Client: What is the target, and where does the antibody sit?

Consultant: It is a bacterial HIT family hydrolase. The site centres on a helix, loop and strand near its N-terminus. Every structure and outcome here is computed, and none comes from measurement.

Client: These are the starting sequences, numbered sequentially along each chain.

Target: MPSIFTRIINGEIPCHKVWEDDRFFAFLDIHPIQPGMTIVVPKKEVEHPFDMADDEYCDLMRAAKRLVPAIQKAAGSLRVGLVIEGLEVPHAHVKLIPISKPADLAQTNARDASPDELAAMAEKIRRNL

Antibody Fv: VH: QVQLVQSGAEVKKPGASVKVSCKASGYTFTDEVFHWVRQAPGQGLEWMGRIGRIEGDNKYAPRLQDRVTMTRDTSTSTVYMELSSLRSEDTAVYYCARPEPWYQTPMAYWGQGTTVTVSS VL: DVVMTQSPLSLPVTLGQPASISCKSSQSVLDEYGYRLLNWFQQRPGQSPRRLIYEVSNRASGVPDRFSGSGSGTDFTLKISRVEAEDVGVYYCMQQLELPYTFGQGTRLEIK

Backbone model:
Amino acid sequence: MPSIFTRIINGEIPCHKVWEDDRFFAFLDIHPIQPGMTIVVPKKEVEHPFDMADDEYCDLMRAAKRLVPAIQKAAGSLRVGLVIEGLEVPHAHVKLIPISKPADLAQTNARDASPDELAAMAEKIRRNL
Amino acid sequence: QVQLVQSGAEVKKPGASVKVSCKASGYTFTDEVFHWVRQAPGQGLEWMGRIGRIEGDNKYAPRLQDRVTMTRDTSTSTVYMELSSLRSEDTAVYYCARPEPWYQTPMAYWGQGTTVTVSS
Amino acid sequence: DVVMTQSPLSLPVTLGQPASISCKSSQSVLDEYGYRLLNWFQQRPGQSPRRLIYEVSNRASGVPDRFSGSGSGTDFTLKISRVEAEDVGVYYCMQQLELPYTFGQGTRLEIK
């Protein structure tokens, strides 16, 4: 049974895409912990990043790293935090969260973002890539 | 300004096969998802299947699974739908469709349609 | 398969008056992330379908604001606040919760 992220990659579930290449896909979280929170996933379904072959794992991290400057600039944050926890969706993913203080990572910050907010943020990130 | 241009009308005999093409232009990714939907004369819309982004990840409607094949040629941004063992009931307009490049919802852009007529 | 049932199937409307089309699904179209995966399409005479509404209530780009969608659970509605001549055509709802995607039977809107 395909994961929800596989369904998102295939356009079965909507998303605001930020970036993709032939192996990886990046889109905005609709319940962002901070505005601009971005999810980066391999297109090939694997349950957890730490189960990936080393080369594929490193390529996922490289893909995430190359998005950081654009996300940071678009969100106006001092940093971008990187989180791997994988308890919600059984599809390997990296969370990129704009932060300016440690409390910005708190899960209790999460809120629904409007479609207009997400569209505007995705466009800002894309312009800075 | 994504555009989908489909191949021309086809007339086929029962038992034959048809292969319909759909060429994408404008902003597009080489491994984009495409859907095929058909419409028999005077009838509603029927989803036939979709080409996944990863090799081997195509999905077909169960009613058509044994007779339909969908393929892609990334070098020409073209997708194909082939329906075999044609019957008179397969007479329809066949549409390709794809999501928007940046907001991924299905079937945002549609081809002009390809009429396939199956008659003896 | 999820069954989509539209009513009415034929809808004659006086120009400038409102129109309302109902769509019922055989099961909820809510996914595990909270998206409501219900879409509306318009097919004008002799043309391909075009997307009007996605996720129950969001207008696609270029769709006039006289079109609105609403609903929850299994009951959904497409409304046109003031019908114009260009609105003539067939309207379809579609669920995208699970494959195969399924459409309603269509509602033919005509100016009387």
């Amino acid at each position: 049974m395909p994961s929800i992220f596989t369904r998102i990659i295939n356009g079965e579930i909507p998303c605001h895409k930020v970036w993709e290449d032939d192996r990886f896909f990046a889109f905005l979280d609709i319940h962002p912990i901070q505005p601009g929170m971005t999810i980066v996933v391999p297109k090939k379904e694997v349950e957890h990043p730490f189960d990936m072959a080393d080369d594929e794992y490193c390529d996922l991290m490289r893909a995430a790293k190359r998005l950081v400057p654009a996300i940071q600039k678009a969100a106006g944050s001092l940093r971008v935090g990187l989180v791997i926890e994988g308890l919600e969706v059984p599809h390997a993913h990296v969370k990129l969260i704009p932060i300016s203080k440690p409390a910005d990572l708190a899960q209790t910050n999460a809120r629904d973002a409007s479609p207009d907010e997400l569209a505007a943020m995705a466009e800002k990130i894309r312009r800075n890539l | 300004q994504v555009q989908l241009v489909q191949s021309g009308a086809e007339v086929k005999k029962p038992g034959a096969s048809v292969k319909v093409s759909c060429k994408a232009s404008g902003y597009t990714f080489t491994d984009e998802v495409f859907h095929w939907v058909r419409q028999a004369p005077g009838q509603g819309l029927e989803w036939m299947g979709r080409i996944g982004r990863i090799e081997g990840d195509n999905k077909y409607a169960p009613r058509l699974q044994d007779r339909v094949t969908m393929t892609r040629d990334t070098s020409t941004s073209t997708v194909y739908m082939e329906l075999s063992s044609l019957r008179s009931e397969d007479t329809a307009v066949y549409y390709c469709a794809r999501p928007e490049p940046w907001y991924q919802t299905p079937m945002a852009y549609w081809g002009q349609g390809t009429t396939v007529t199956v008659s003896s | 398969d999820v069954v989509m049932t539209q009513s009415p199937l034929s809808l004659p409307v006086t120009l400038g008056q409102p129109a309302s089309i109902s769509c019922k699904s055989s099961q909820s179209v809510l996914d595990e992330y909270g998206y409501r995966l219900l879409n509306w399409f318009q097919q004008r005479p002799g043309q391909s379908p075009r997307r009007l509404i996605y996720e129950v209530s969001n207008r696609a780009s270029g769709v006039p604001d006289r079109f609105s969608g609403s609903g929850s659970g299994t009951d959904f509605t497409l409304k046109i606040s003031r019908v114009e001549a260009e609105d003539v055509g067939v309207y379809y709802c579609m669920q995208q919760l699970e494959l195969p995607y399924t459409f309603g039977q269509g509602t033919r809107l005509e100016i009387k």

What does VH p.Gln104Glu do?

Consultant: The mutant ranks lower than its parent, the best design so far. In CDR-H3, the glutamine makes a backbone hydrogen bond with target Cys15 and lies against Lys17 and Phe25. Glutamate is similar in shape but charged, and leaves no reliable binding pose.

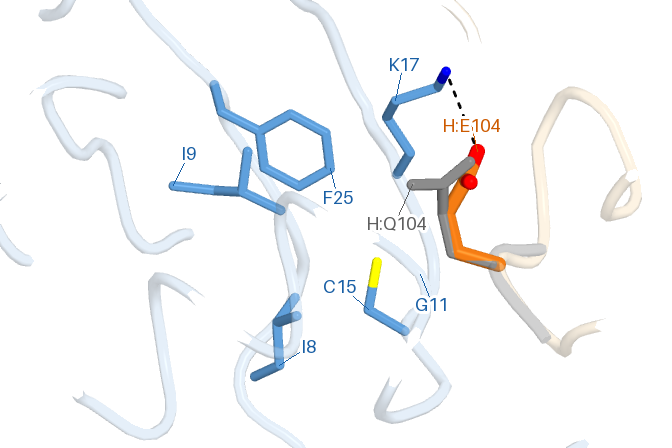
VH p.Gln104Glu, with the old side chain gray, the new one orange, and target residues including Cys15, Lys17 and Phe25 blue. Dashes in these pictures mark polar contacts in a single prediction; the discussion ignores those that don't recur across predictions.

Client: And VL p.Leu30Val?

Consultant: It is predicted to bind worse. This CDR-L1 leucine has no stable target contact, and the valine mutant cannot be placed with confidence, so contacts do not explain the drop.

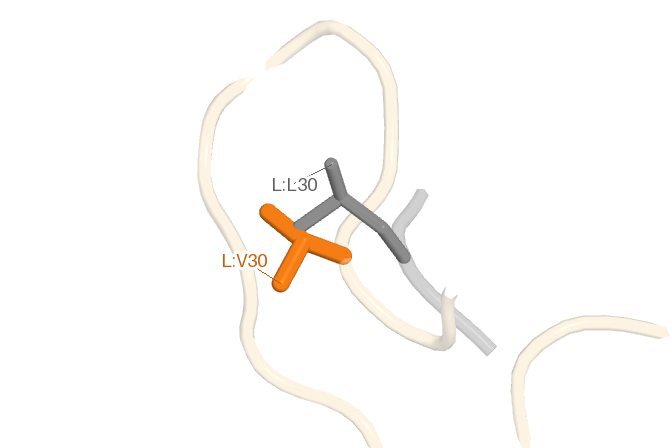
VL p.Leu30Val, with no target residue close enough to draw.

Client: What about VL p.Tyr33Leu?

Consultant: Weaker binding is predicted. The CDR-L1 tyrosine rests against target Ile4, whereas with leucine the pose is uncertain. A broad ring may cover that hydrophobic residue better.

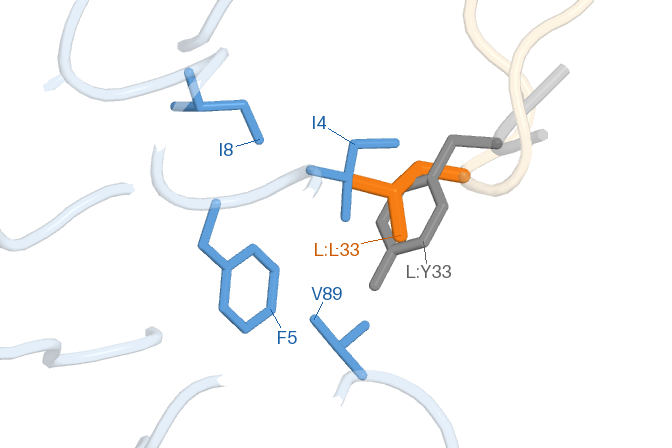
VL p.Tyr33Leu beside target Ile4, Phe5, Ile8 and Val89.

Client: How does VL p.Tyr101His fare?

Consultant: It ranks lower. This CDR-L3 tyrosine lies against target Glu12. The smaller histidine may fill the space less well, though there is no dependable pose to confirm that.

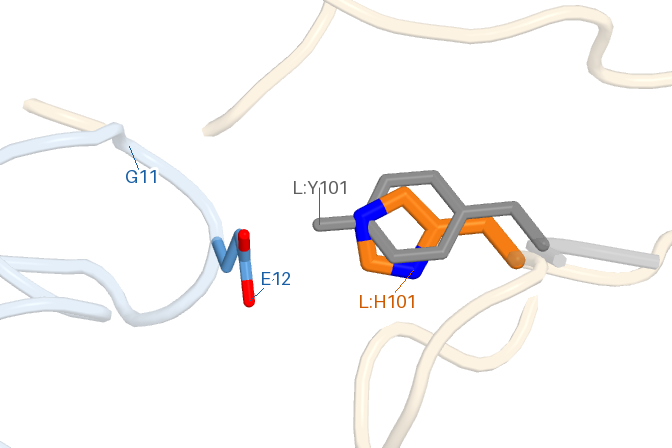
VL p.Tyr101His near target Gly11 and Glu12.

Client: And VL p.Glu98Trp?

Consultant: The mutant is predicted to bind more weakly. The CDR-L3 glutamate only grazes target Arg7, and tryptophan leaves the complex ill defined. Either lost charge or added bulk could be responsible.

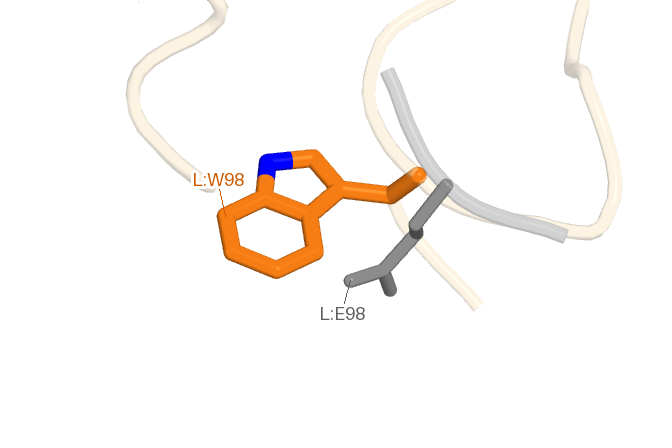
VL p.Glu98Trp, with no target residue within drawing range.

Client: What happens with VL p.Leu37Asn?

Consultant: It ranks lower, so the starting design remains the parent. The CDR-L1 leucine touches target Pro14, while asparagine yields no trustworthy pose. A polar amide probably suits that nonpolar ring less well.

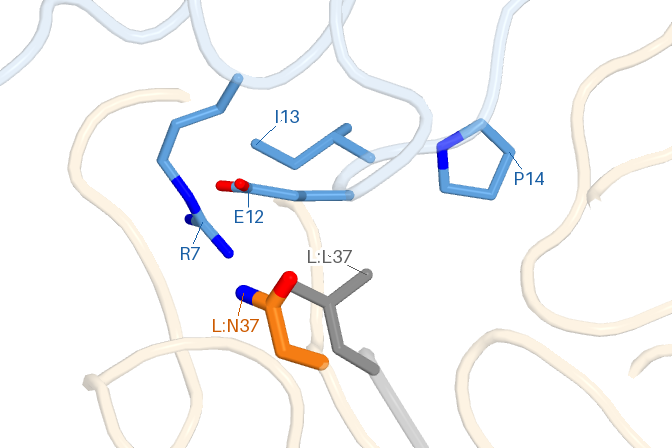
VL p.Leu37Asn with target Arg7, Glu12, Ile13 and Pro14.

Client: What about VH p.Asp31Thr?

Consultant: This mutant is predicted to bind more tightly and becomes the parent. The CDR-H1 aspartate forms a salt bridge with target Lys43 but sits near the negative Glu20. Threonine hydrogen-bonds to Lys43, plausibly keeping a useful contact without the repulsion. Nearby, VH Arg53 replaces VH Gln104 against target Phe25 and loses its close approach to the charge of Lys43.

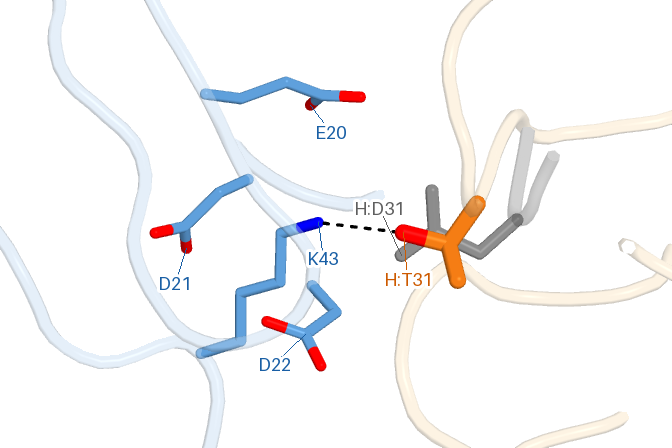
VH p.Asp31Thr among target Glu20, Asp21, Asp22 and Lys43.

Client: And VH p.Gln104Glu on this parent?

Consultant: Again it ranks lower. Glutamate keeps the backbone bond to target Cys15 and turns the contact with Lys17 into a salt bridge. That pairing may not repay the cost of stripping water from a charged group.

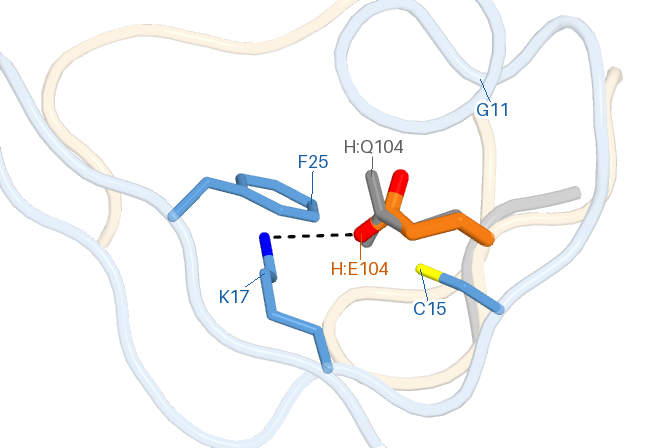
VH p.Gln104Glu with target Gly11, Cys15, Lys17 and Phe25.

Client: What does VH p.Gln104Met do?

Consultant: It ranks about level, so glutamine stays. Methionine preserves the contacts with target Cys15 and Lys17 and adds Phe25, while VH Arg53 comes near the like charge of target Lys43. The position seems to tolerate a neutral replacement better than an acidic one.

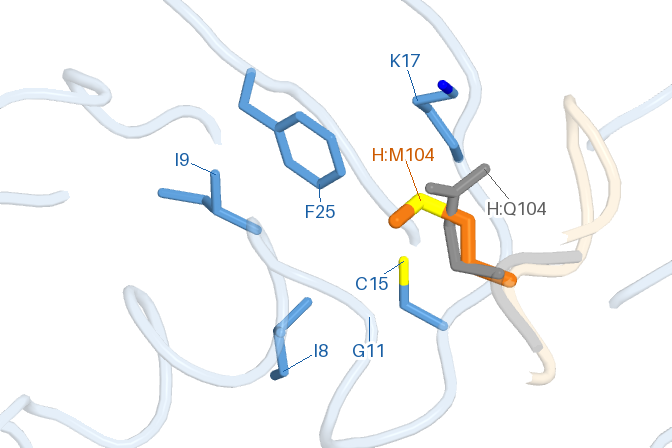
VH p.Gln104Met with target residues including Cys15, Lys17 and Phe25.

Client: How about VH p.Asp57Tyr?

Consultant: It is predicted to bind far worse. The CDR-H2 aspartate hydrogen-bonds to Asn10 on the target helix, and with tyrosine no convincing pose emerges. A bulky ring probably cannot reproduce that short polar link.

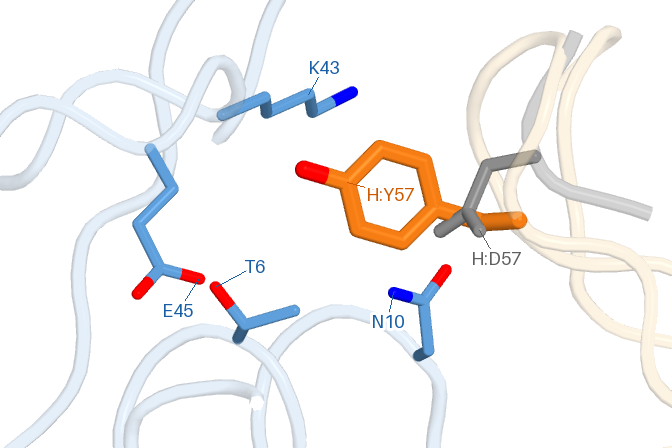
VH p.Asp57Tyr near target Thr6, Asn10, Lys43 and Glu45.

Client: And VL p.Leu30Asp?

Consultant: Predicted binding is essentially unchanged, and leucine stays. Neither residue makes lasting contact with the target. VL Gln96 picks up a contact with target Glu12, without evident benefit.

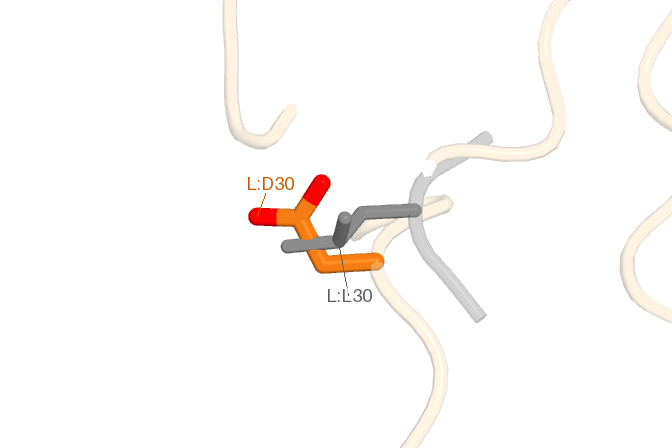
VL p.Leu30Asp, with no target residue near enough to show.

Client: What comes of VH p.Ile54Val?

Consultant: It ranks higher and is carried forward. Both side chains lean on target Lys43 from CDR-H2, and VH Arg53 even comes close to that lysine's positive charge. Valine is one carbon smaller, but the contacts do not explain the gain.

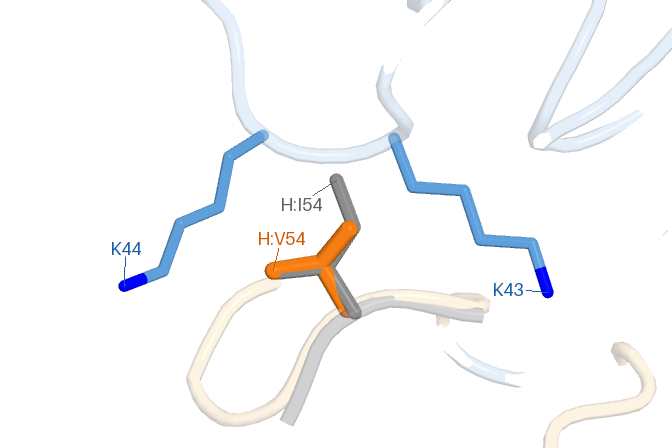
VH p.Ile54Val beside target Lys43 and Lys44.

Client: And VH p.Pro106Gly?

Consultant: Tighter binding is predicted, making this the parent. The proline has no persistent target contact, and glycine only brushes target Gly11. Elsewhere, VH Arg50 gains a hydrogen bond to target Asn10 and VH Thr105 settles against target Pro14, while VL Gln96 loses its bond to the Gly11 backbone. Glycine's flexibility may let CDR-H3 seat better.

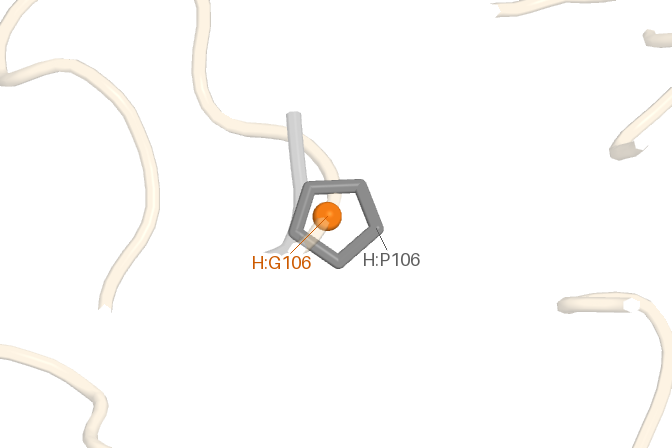
VH p.Pro106Gly, with no target residue close enough to appear.

Client: What about VH p.Thr105Val?

Consultant: It ranks far lower. Threonine touches target Pro14, and valine reaches Gly11 and Ile13 too. However, VH Gln104 loses its backbone bond with target Cys15, and VH Arg50 its hydrogen bond to target Asn10. Swapping a hydroxyl for a methyl may shift CDR-H3, costing more than the extra packing returns.

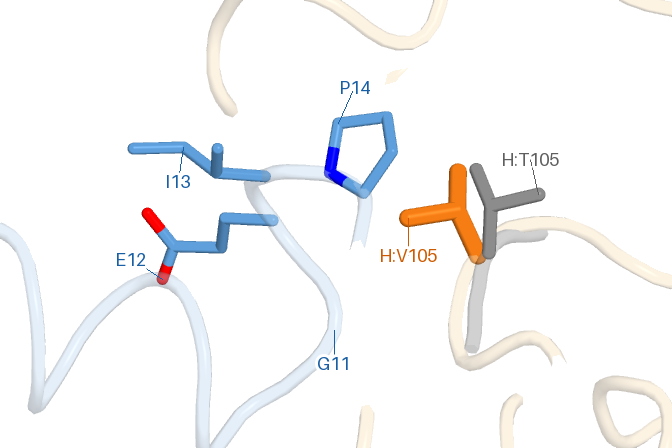
VH p.Thr105Val with target Gly11, Glu12, Ile13 and Pro14.

Client: How does VL p.Leu99Phe do?

Consultant: It is predicted to bind better and is kept. The CDR-L3 leucine hardly reaches target Glu12, whereas phenylalanine lies against it, suggesting that the ring fills spare room. VL Gln96 regains its bond to the target Gly11 backbone, although VH Arg50 loses its bond to target Asn10.

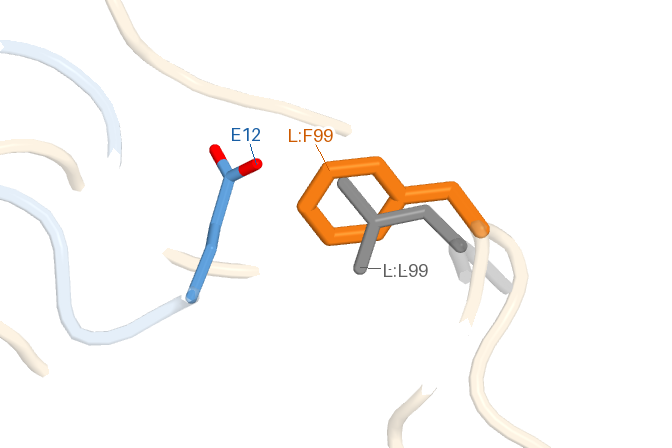
VL p.Leu99Phe beside target Glu12.

Client: And VH p.Thr31Lys?

Consultant: That mutant ranks lower. Threonine's hydrogen bond to target Lys43 disappears, and lysine merely skims Glu20 and Lys43, while VH Arg53 gains packing against target Glu20. With both charges nearby on the target, a small neutral residue seems the better match.

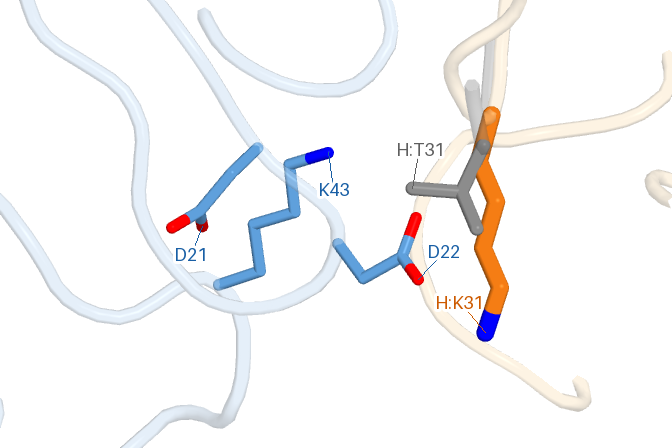
VH p.Thr31Lys near target Asp21, Asp22 and Lys43.

Client: What does VL p.Asp31His do?

Consultant: It is predicted to bind far more weakly. The CDR-L1 aspartate has no consistent target contact, while histidine hydrogen-bonds to target Arg7 and touches Ile13. These new contacts do not explain the loss. Aspartate might support the loop's shape or complement the arginine's charge from a distance.

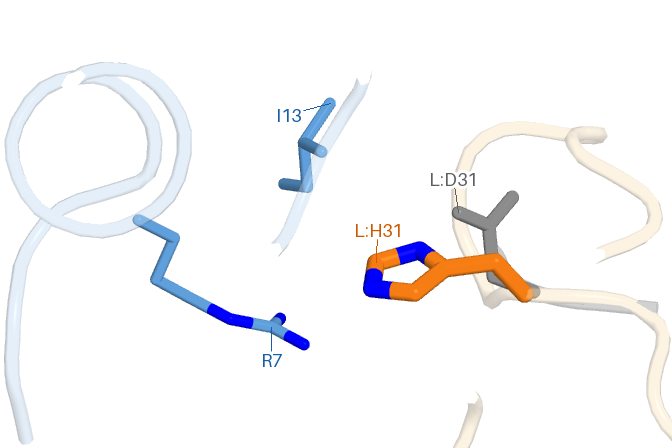
VL p.Asp31His with target Arg7 and Ile13.

Client: Which design is best overall?

Consultant: The one combining VH p.Asp31Thr, p.Ile54Val and p.Pro106Gly with VL p.Leu99Phe. It ranks far higher than the start, and its interface is predicted with confidence.

Final design: VH: QVQLVQSGAEVKKPGASVKVSCKASGYTFTTEVFHWVRQAPGQGLEWMGRIGRVEGDNKYAPRLQDRVTMTRDTSTSTVYMELSSLRSEDTAVYYCARPEPWYQTGMAYWGQGTTVTVSS VL: DVVMTQSPLSLPVTLGQPASISCKSSQSVLDEYGYRLLNWFQQRPGQSPRRLIYEVSNRASGVPDRFSGSGSGTDFTLKISRVEAEDVGVYYCMQQLEFPYTFGQGTRLEIK

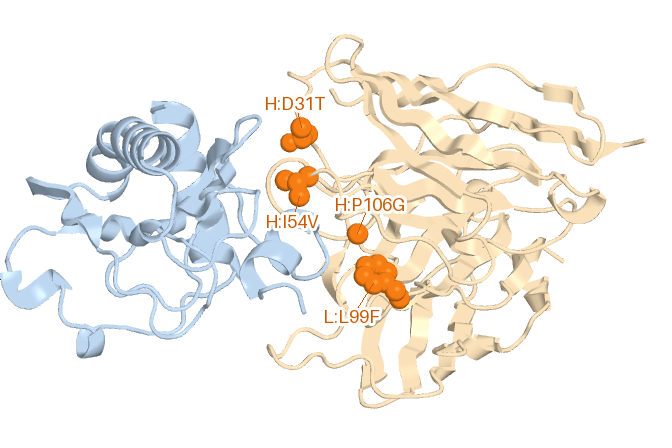
The whole final complex, with the target pale blue, the binder pale orange and side chains that differ from the start as orange spheres.

Client: So what does this target want from a binder?

Consultant: The predictions favor a CDR-H3 whose residues 101 to 105 run along target Pro14 to Lys17, held by backbone hydrogen bonds. That stretch does best with glutamine or methionine at VH 104 and threonine at VH 105, followed by glycine at VH 106. In CDR-H2, Arg50 and Arg53 form salt bridges with target Glu12 and Glu20 respectively, though no mutant tests them, and VH Asp57 supplies a short polar partner for target Asn10.

Near target Lys43, the predictions prefer a small neutral hydrogen-bonding residue at VH 31 and valine at VH 54. On VL, they favor aromatic rings, with Tyr33 against target Ile4 and Phe99 against target Glu12, plus nonpolar Leu37 against target Pro14. They also favor retaining VL Asp31, Glu98 and Tyr101.

They disfavor charge at VH 31, an acid at VH 104, a bulky ring at VH 57, and extra packing gained at the expense of the CDR-H3 backbone pairing.